# Side-chain replacements in a nanobody against a PLAT domain protein

A histidine lay on a β-strand of the target, a PLAT domain-containing protein from Trifolieae. Its ring can both pack against nonpolar groups and form hydrogen bonds, and it shared the binding site with a leucine, a glutamate and a loop rich in tyrosine and proline.

Target sequence: MFQIDETRLTGGSCNYLITIKTSCSSPPHTTDEIGLLIGDANGFELYVQRLDGPDSETFKQCSTISFEILGPCVGKICQLYLFRNGTDGWRPETVTVHYNEYPPVTFNYDIFIPQGVSSGFNYCDNKN

Starting nanobody: EVQLVESGGGLVQAGGSLRLSCVASGISDDLELLAWYRQPPGNERDWVATIFGELTFYADSVKGRFTVSRDNAKNTLYLQMNSLEPEDTATYYCWDAIRDIWGQGTLVTVSS

Predicted structure:
Amino acid sequence: MFQIDETRLTGGSCNYLITIKTSCSSPPHTTDEIGLLIGDANGFELYVQRLDGPDSETFKQCSTISFEILGPCVGKICQLYLFRNGTDGWRPETVTVHYNEYPPVTFNYDIFIPQGVSSGFNYCDNKN
Amino acid sequence: EVQLVESGGGLVQAGGSLRLSCVASGISDDLELLAWYRQPPGNERDWVATIFGELTFYADSVKGRFTVSRDNAKNTLYLQMNSLEPEDTATYYCWDAIRDIWGQGTLVTVSS
């Protein structure tokens, strides 16, 4: 079970299915801390400091893995940020989130995640 | 290599039921993350339901009427559609989200 850090809550708990594809151009494996933040247009957020344990096989090159996360309920997801801390490196290709009755949302990364900064997308405006 | 084939579509009166099947072939691993989408005539493809292990997600428009399930021994994904409405008329597709593979679709027509 992933540890859930303090977030803004809408009440109760909700299931998130987060599927991450690691690029074939990524380092073969990583033990780096990989975290994410998911948010809606009202400032409610799900924050996961570390998606996996220290197992270097979780984000293996050319792999797809899914995480079931129980966390605070938010509205329609329109932003997602990844962050990485460590020396191994990591290049995600896509992150897809299944949540509630909303259509799944896919974030197309295909970039090397810089250490110590959040990398992601915010399209919470109404002009999608 | 991996192929998905939908079946079970057809013409049904409003209020009726249909069960769609999606059979996977050419696969050596378990199907883990599967979804149903539908494309109404002249419209974009819309998400219907997703299944991952025991976890299911449904679009608001079908919640309570549709049930997604799977039989891993047969590599088959099912969509049980009850209380069908004319607005459910569409070509229904299954999708393997891990492999990003789509089936060819099966047409469902709901008449009033």

All structures and binding effects described here were computed rather than measured, and they may be mistaken. Residues are numbered sequentially along each chain, without an antibody numbering scheme.

In the starting model, that histidine, target H98, was hydrogen-bonded to binder T50 and flanked by binder L33 and F57. The binder's CDR2 loop also covered target L17 and E68, while its framework residue W47 rested on the target loop from E101 to P104. Each candidate carried one replacement and was compared with the current lead, the best design up to that point.

## Candidate 1: I98->V

Binder I98, in CDR3, lay against target T64. With I98->V, the binder appeared in the model to hold the target more tightly, and this candidate became the current lead. Valine, one carbon smaller, only grazed T64, so the contacts did not explain the gain.

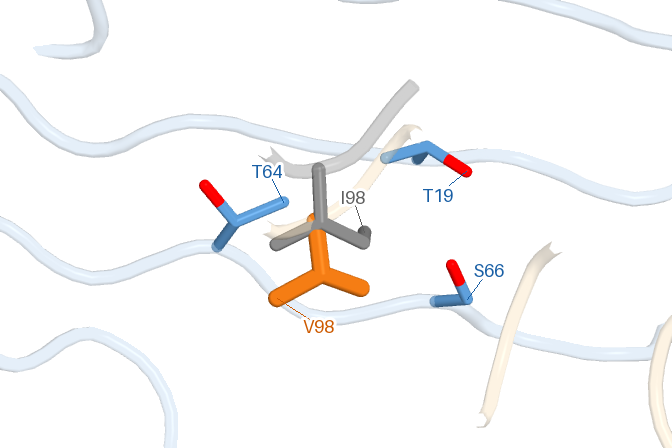
The I98->V replacement, with the old side chain in gray, the new one in orange, and target T19, T64 and S66 in blue. Dashes in these pictures mark polar contacts in a single prediction; the description keeps to bonds found in a majority of the models.

## Candidate 2: T50->D

Binder T50, in CDR2, both touched target H98 and formed a hydrogen bond with it. On this prediction, T50->D would make binding much weaker, and it was dropped. No reliable bound arrangement emerged. Aspartate can accept hydrogen bonds, but it lacks threonine's hydroxyl and methyl groups, and its charge was probably costly to bury.

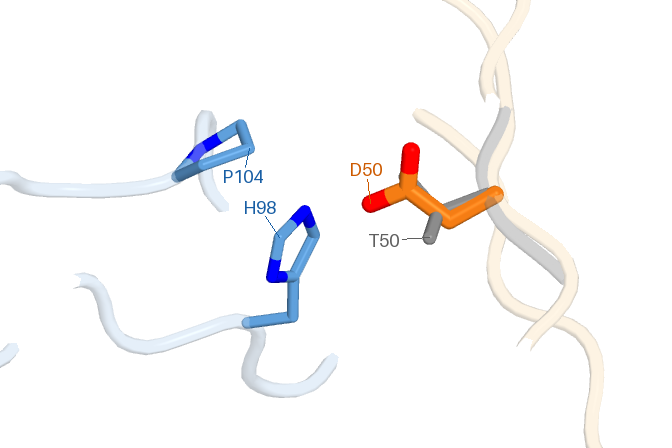
T50->D laid onto the earlier design's pose, with target H98 and P104.

## Candidate 3: F52->S

In the current lead, the CDR2 ring of F52 contacted target M1, L17 and S66. Given F52->S, the model expected diminished binding, so phenylalanine stayed. Serine kept only the contact with L17, which suggested that nothing in this candidate made up for the lost packing surface.

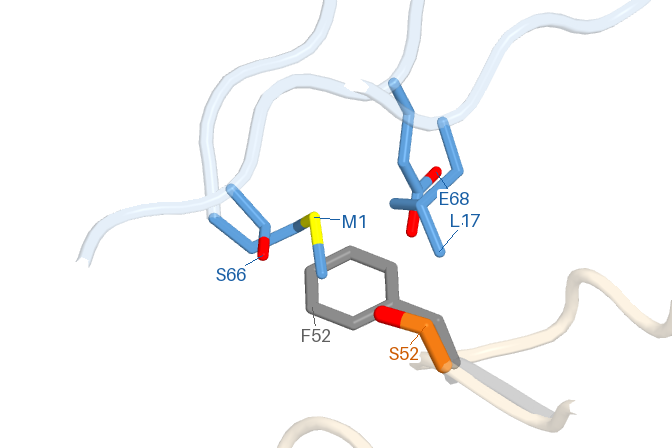
F52->S beside target M1, L17, S66 and E68.

## Candidate 4: G53->R

Binder G53, in CDR2, had no consistent contact with the target. Carrying G53->R, the binder was predicted to engage the target far less readily, and the current lead stood. The model could not place the variant with confidence. Glycine permits backbone shapes that other residues resist, and the loop may have needed that freedom in this sequence.

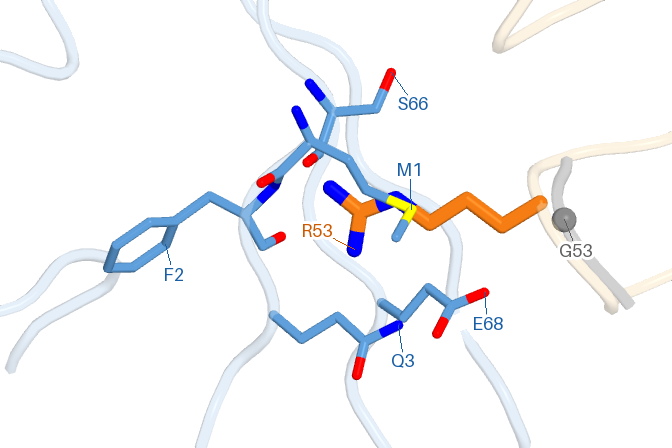
G53->R laid onto the earlier design's pose, with target M1, F2, Q3, S66 and E68.

## Candidate 5: F57->Y

Binder F57, also in CDR2, nestled against target L17, H98 and Y99. Here F57->Y sharply lowered predicted binding and was set aside. The complex no longer had a dependable geometry. Tyrosine adds only a hydroxyl, so the ring tip probably lacked either the room or a hydrogen-bonding partner for it.

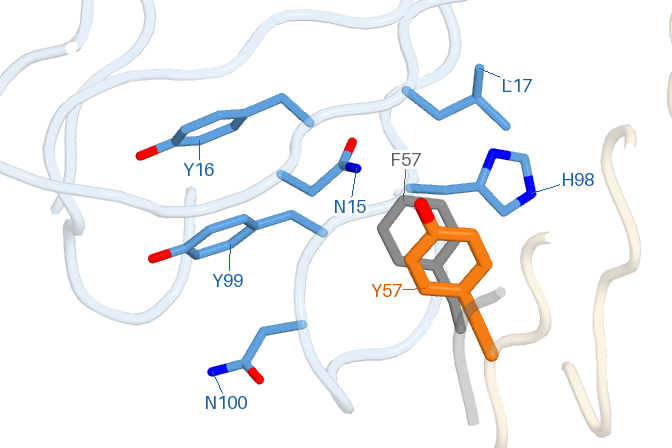
F57->Y among target N15, Y16, L17, H98, Y99 and N100.

## Candidate 6: L55->A

The binder's CDR2 residue L55 leaned on target N15 and E68. With L55->A, the modelled binder appeared to hold the target much less tightly, and leucine was retained. No convincing pose was found. A lone methyl group was probably too short to reach the surface that leucine had covered.

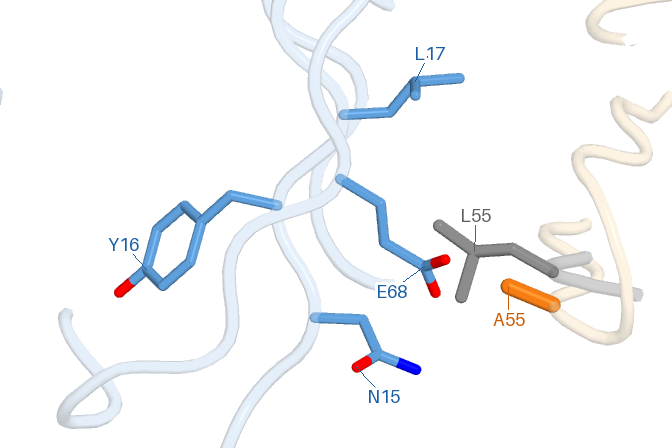
L55->A near target N15, Y16, L17 and E68.

## Candidate 7: F52->L

Leucine replaced the binder's F52 ring, which lay across target M1, L17 and S66. On this prediction, F52->L would make binding far weaker, so the current lead was unchanged. The binder's placement became uncertain. Hydrophobicity alone seemed insufficient, perhaps because a branched side chain fitted poorly where a flat ring had been.

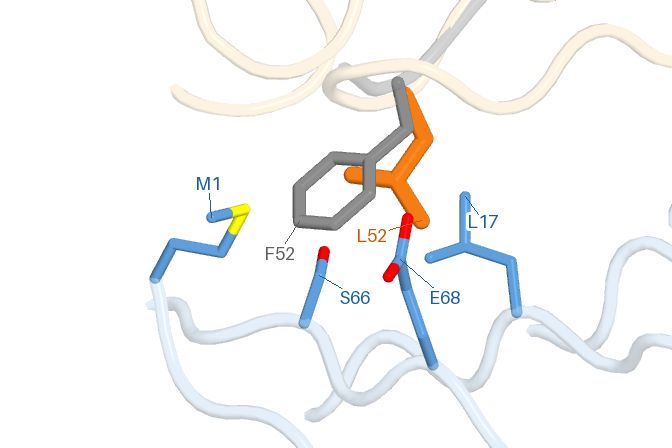
F52->L laid onto the earlier design's pose, with target M1, L17, S66 and E68.

## Candidate 8: F52->M

The same binder ring, touching target M1, L17 and S66, was exchanged for methionine. Given F52->M, the model expected greatly diminished binding, and the replacement was discarded. No trustworthy complex resulted. Because methionine is unbranched, branching could not be the whole explanation at this position; apparently neither aliphatic chain reproduced the ring's fit.

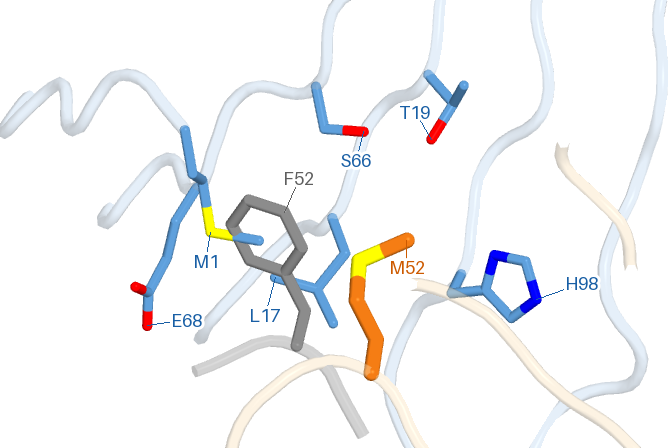
F52->M with target M1, L17, T19, S66, E68 and H98.

## Candidate 9: T50->K

Lysine took the place of binder T50, the hydrogen-bonding partner of target H98. Bearing T50->K, the binder was predicted to bind far less readily, and threonine was kept. The model settled on no clear pose. Both charges had now fared badly, suggesting that the space beside H98 suited a small, neutral side chain.

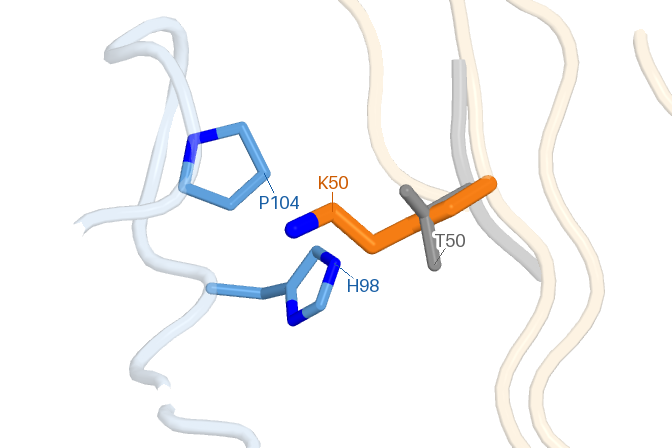
T50->K laid onto the earlier design's pose, with target H98 and P104.

## Candidate 10: A97->I

Binder A97, in CDR3, made no lasting contact with the target. Here A97->I raised predicted binding, and it joined V98 in the current lead. The isoleucine only brushed target H98, but binder W47 now packed against that histidine too. The added bulk may have helped indirectly, by settling neighboring side chains around it.

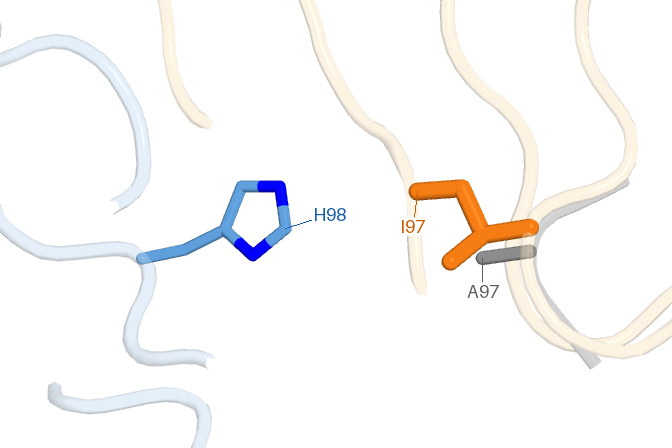
A97->I beside target H98.

## Candidate 11: L55->K

In the current lead, binder L55 touched target L17 as well as N15 and E68. With L55->K, the binder appeared in the prediction to bind much less tightly, and the change was not kept. Its position on the target was unresolved. Although lysine might in principle pair with E68, any such attraction evidently did not offset losing leucine's compact, nonpolar shape.

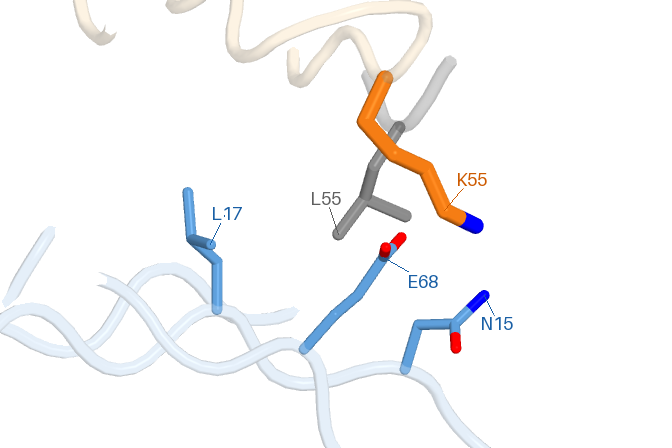
L55->K near target N15, L17 and E68.

## Candidate 12: L55->M

Methionine was next placed at binder L55, against target N15, L17 and E68. On this prediction, L55->M would make binding much weaker, so leucine remained. Methionine reached the same three residues, and binder F52 gained a contact with target M1. These contacts did not account for the loss, though the alanine, lysine and methionine results together pointed to a need for leucine's particular shape.

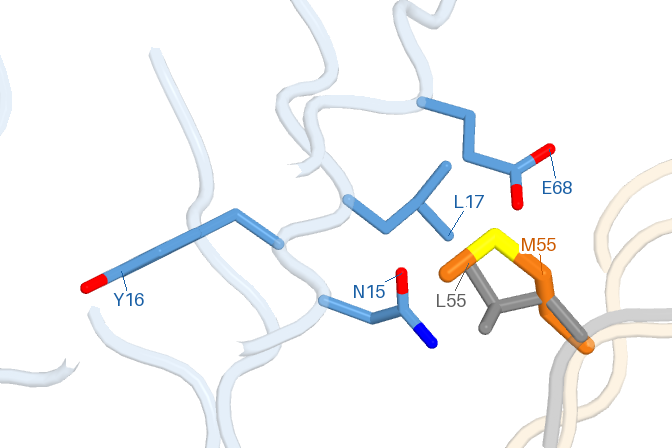
L55->M near target N15, Y16, L17 and E68.

## Candidate 13: F52->S

Binder F52 now rested on target L17 and S66. Given F52->S, the model expected improved binding, and serine entered the current lead. It kept contact with L17 and formed a hydrogen bond to target E68. Elsewhere, binder W47 drew away from target E101, and binder L55 from target L17.

The same replacement had been unfavorable in candidate 3, where that hydrogen bond was absent. The two backgrounds differed only by A97->I, which may have shifted the binder enough for serine to reach the glutamate.

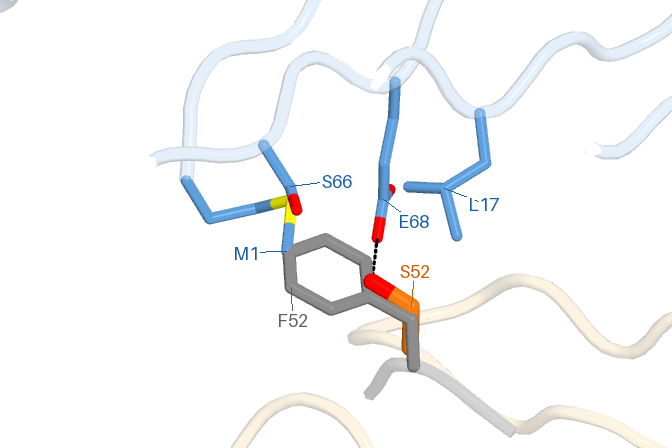
F52->S with target M1, L17, S66 and E68.

## Candidate 14: G53->R

By this stage, binder G53 made a backbone hydrogen bond to target E68. Once it carried G53->R, the binder was predicted to bind far more readily, and it became the current lead. Arginine preserved the backbone bond, and neighboring binder E54 gained packing against E68.

No salt bridge from the arginine appeared, so it may have acted by steadying the loop or through general attraction to the glutamate. The reversal from candidate 4 followed both A97->I and F52->S and could not be assigned to either alone.

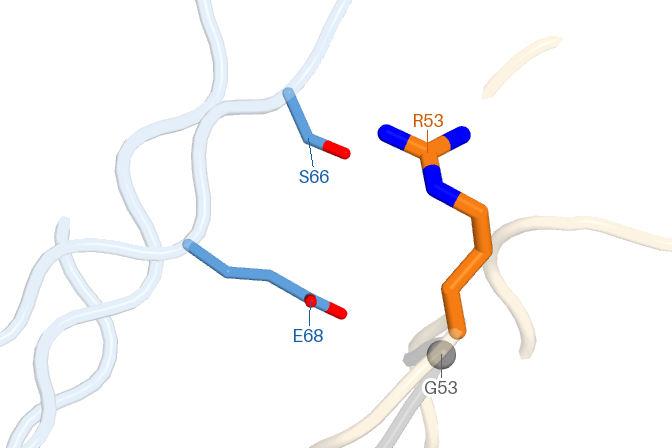
G53->R beside target S66 and E68.

## Candidate 15: L33->F

Binder L33, in CDR1, sat against target T19. Here L33->F lowered predicted binding and was not carried forward. The ring contacted target L17 and S66 instead, while binder S52 gained packing with target E68 and binder I97 with target T19. Despite these new contacts, the larger side chain may have crowded the neighboring CDR2 interface.

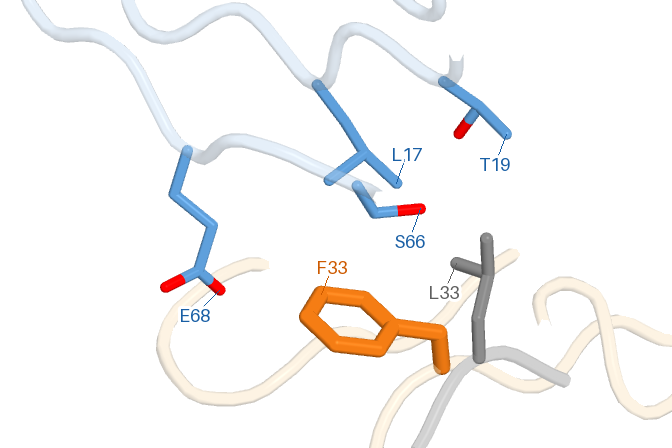
L33->F with target L17, T19, S66 and E68.

## Candidate 16: Y58->N

Binder Y58, in CDR2, only skimmed target N100 and E101. With Y58->N, the modelled binder appeared to bind about as tightly, and the current lead kept its tyrosine. Asparagine made the same glancing contacts, consistent with a peripheral position where the ring contributed little.

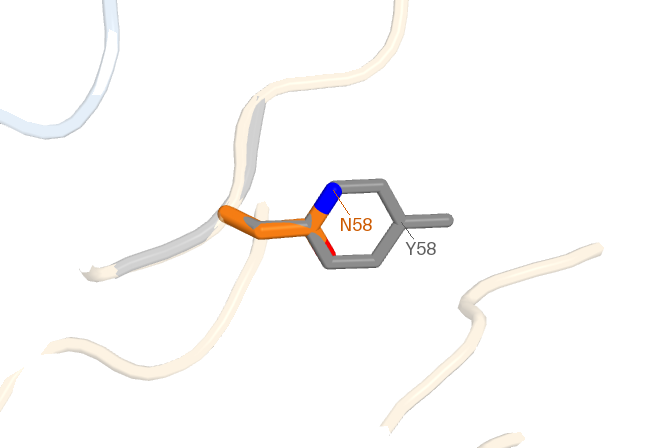
Y58->N, with no target residue close enough to be drawn.

## Candidate 17: F57->L

Binder F57 by now spanned target N15, Y16, L17, H98 and Y99. On this prediction, F57->L would make binding far weaker, and phenylalanine was retained. Leucine reached only H98. Together with the tyrosine result, this suggested that the position required a broad aromatic ring without a polar tip.

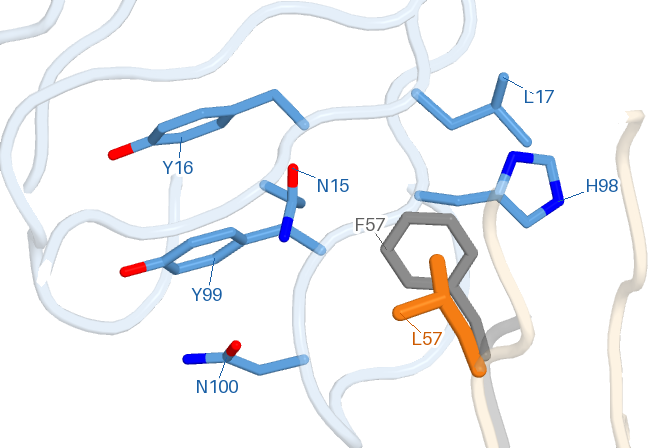
F57->L among target N15, Y16, L17, H98, Y99 and N100.

## The combined replacements: F52->S, G53->R, A97->I and I98->V

The best design overall was candidate 14. It was predicted to bind far better than the starting nanobody, and its interface was modelled with confidence.

Final sequence: EVQLVESGGGLVQAGGSLRLSCVASGISDDLELLAWYRQPPGNERDWVATISRELTFYADSVKGRFTVSRDNAKNTLYLQMNSLEPEDTATYYCWDIVRDIWGQGTLVTVSS

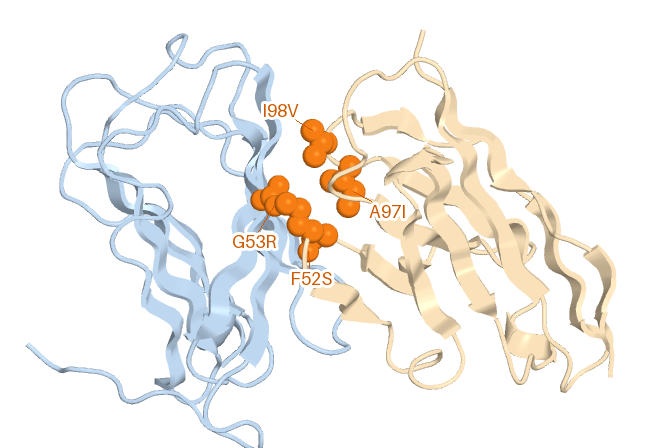
The whole final complex, with the target in pale blue, the binder in pale orange, and the side chains that differ from the start as orange spheres.

## What the target wanted from a binder

The predictions favored an interface carried mainly by CDR2. They preferred a small, neutral threonine at binder position 50 to hydrogen-bond with target H98, leucine at 55 against target N15 and E68, and phenylalanine at 57 to bridge the target's N15 to L17 strand and its H98 and Y99. In the binder's framework, W47 covered target H98 and Y102 to P104, D60 touched target E101, and K63 formed a salt bridge with that glutamate, although none of these three was varied.

In CDR3, the predictions favored isoleucine at 97 and valine at 98, the latter lying against target T64 in the final model. With those present, serine at 52 and then arginine at 53 were preferred, leaving target E68 hydrogen-bonded to binder S52 and, through backbone bonds, to R53 and E54. Both of these CDR2 replacements had lowered predicted binding in an earlier background, so their value depended on the surrounding sequence.

Binder position 58 tolerated asparagine. The changes to avoid, according to the predictions, were a charge at 50, leucine or methionine at 52, a shorter, charged or unbranched side chain at 55, an added hydroxyl or a lost ring at 57, and a bulky ring at 33.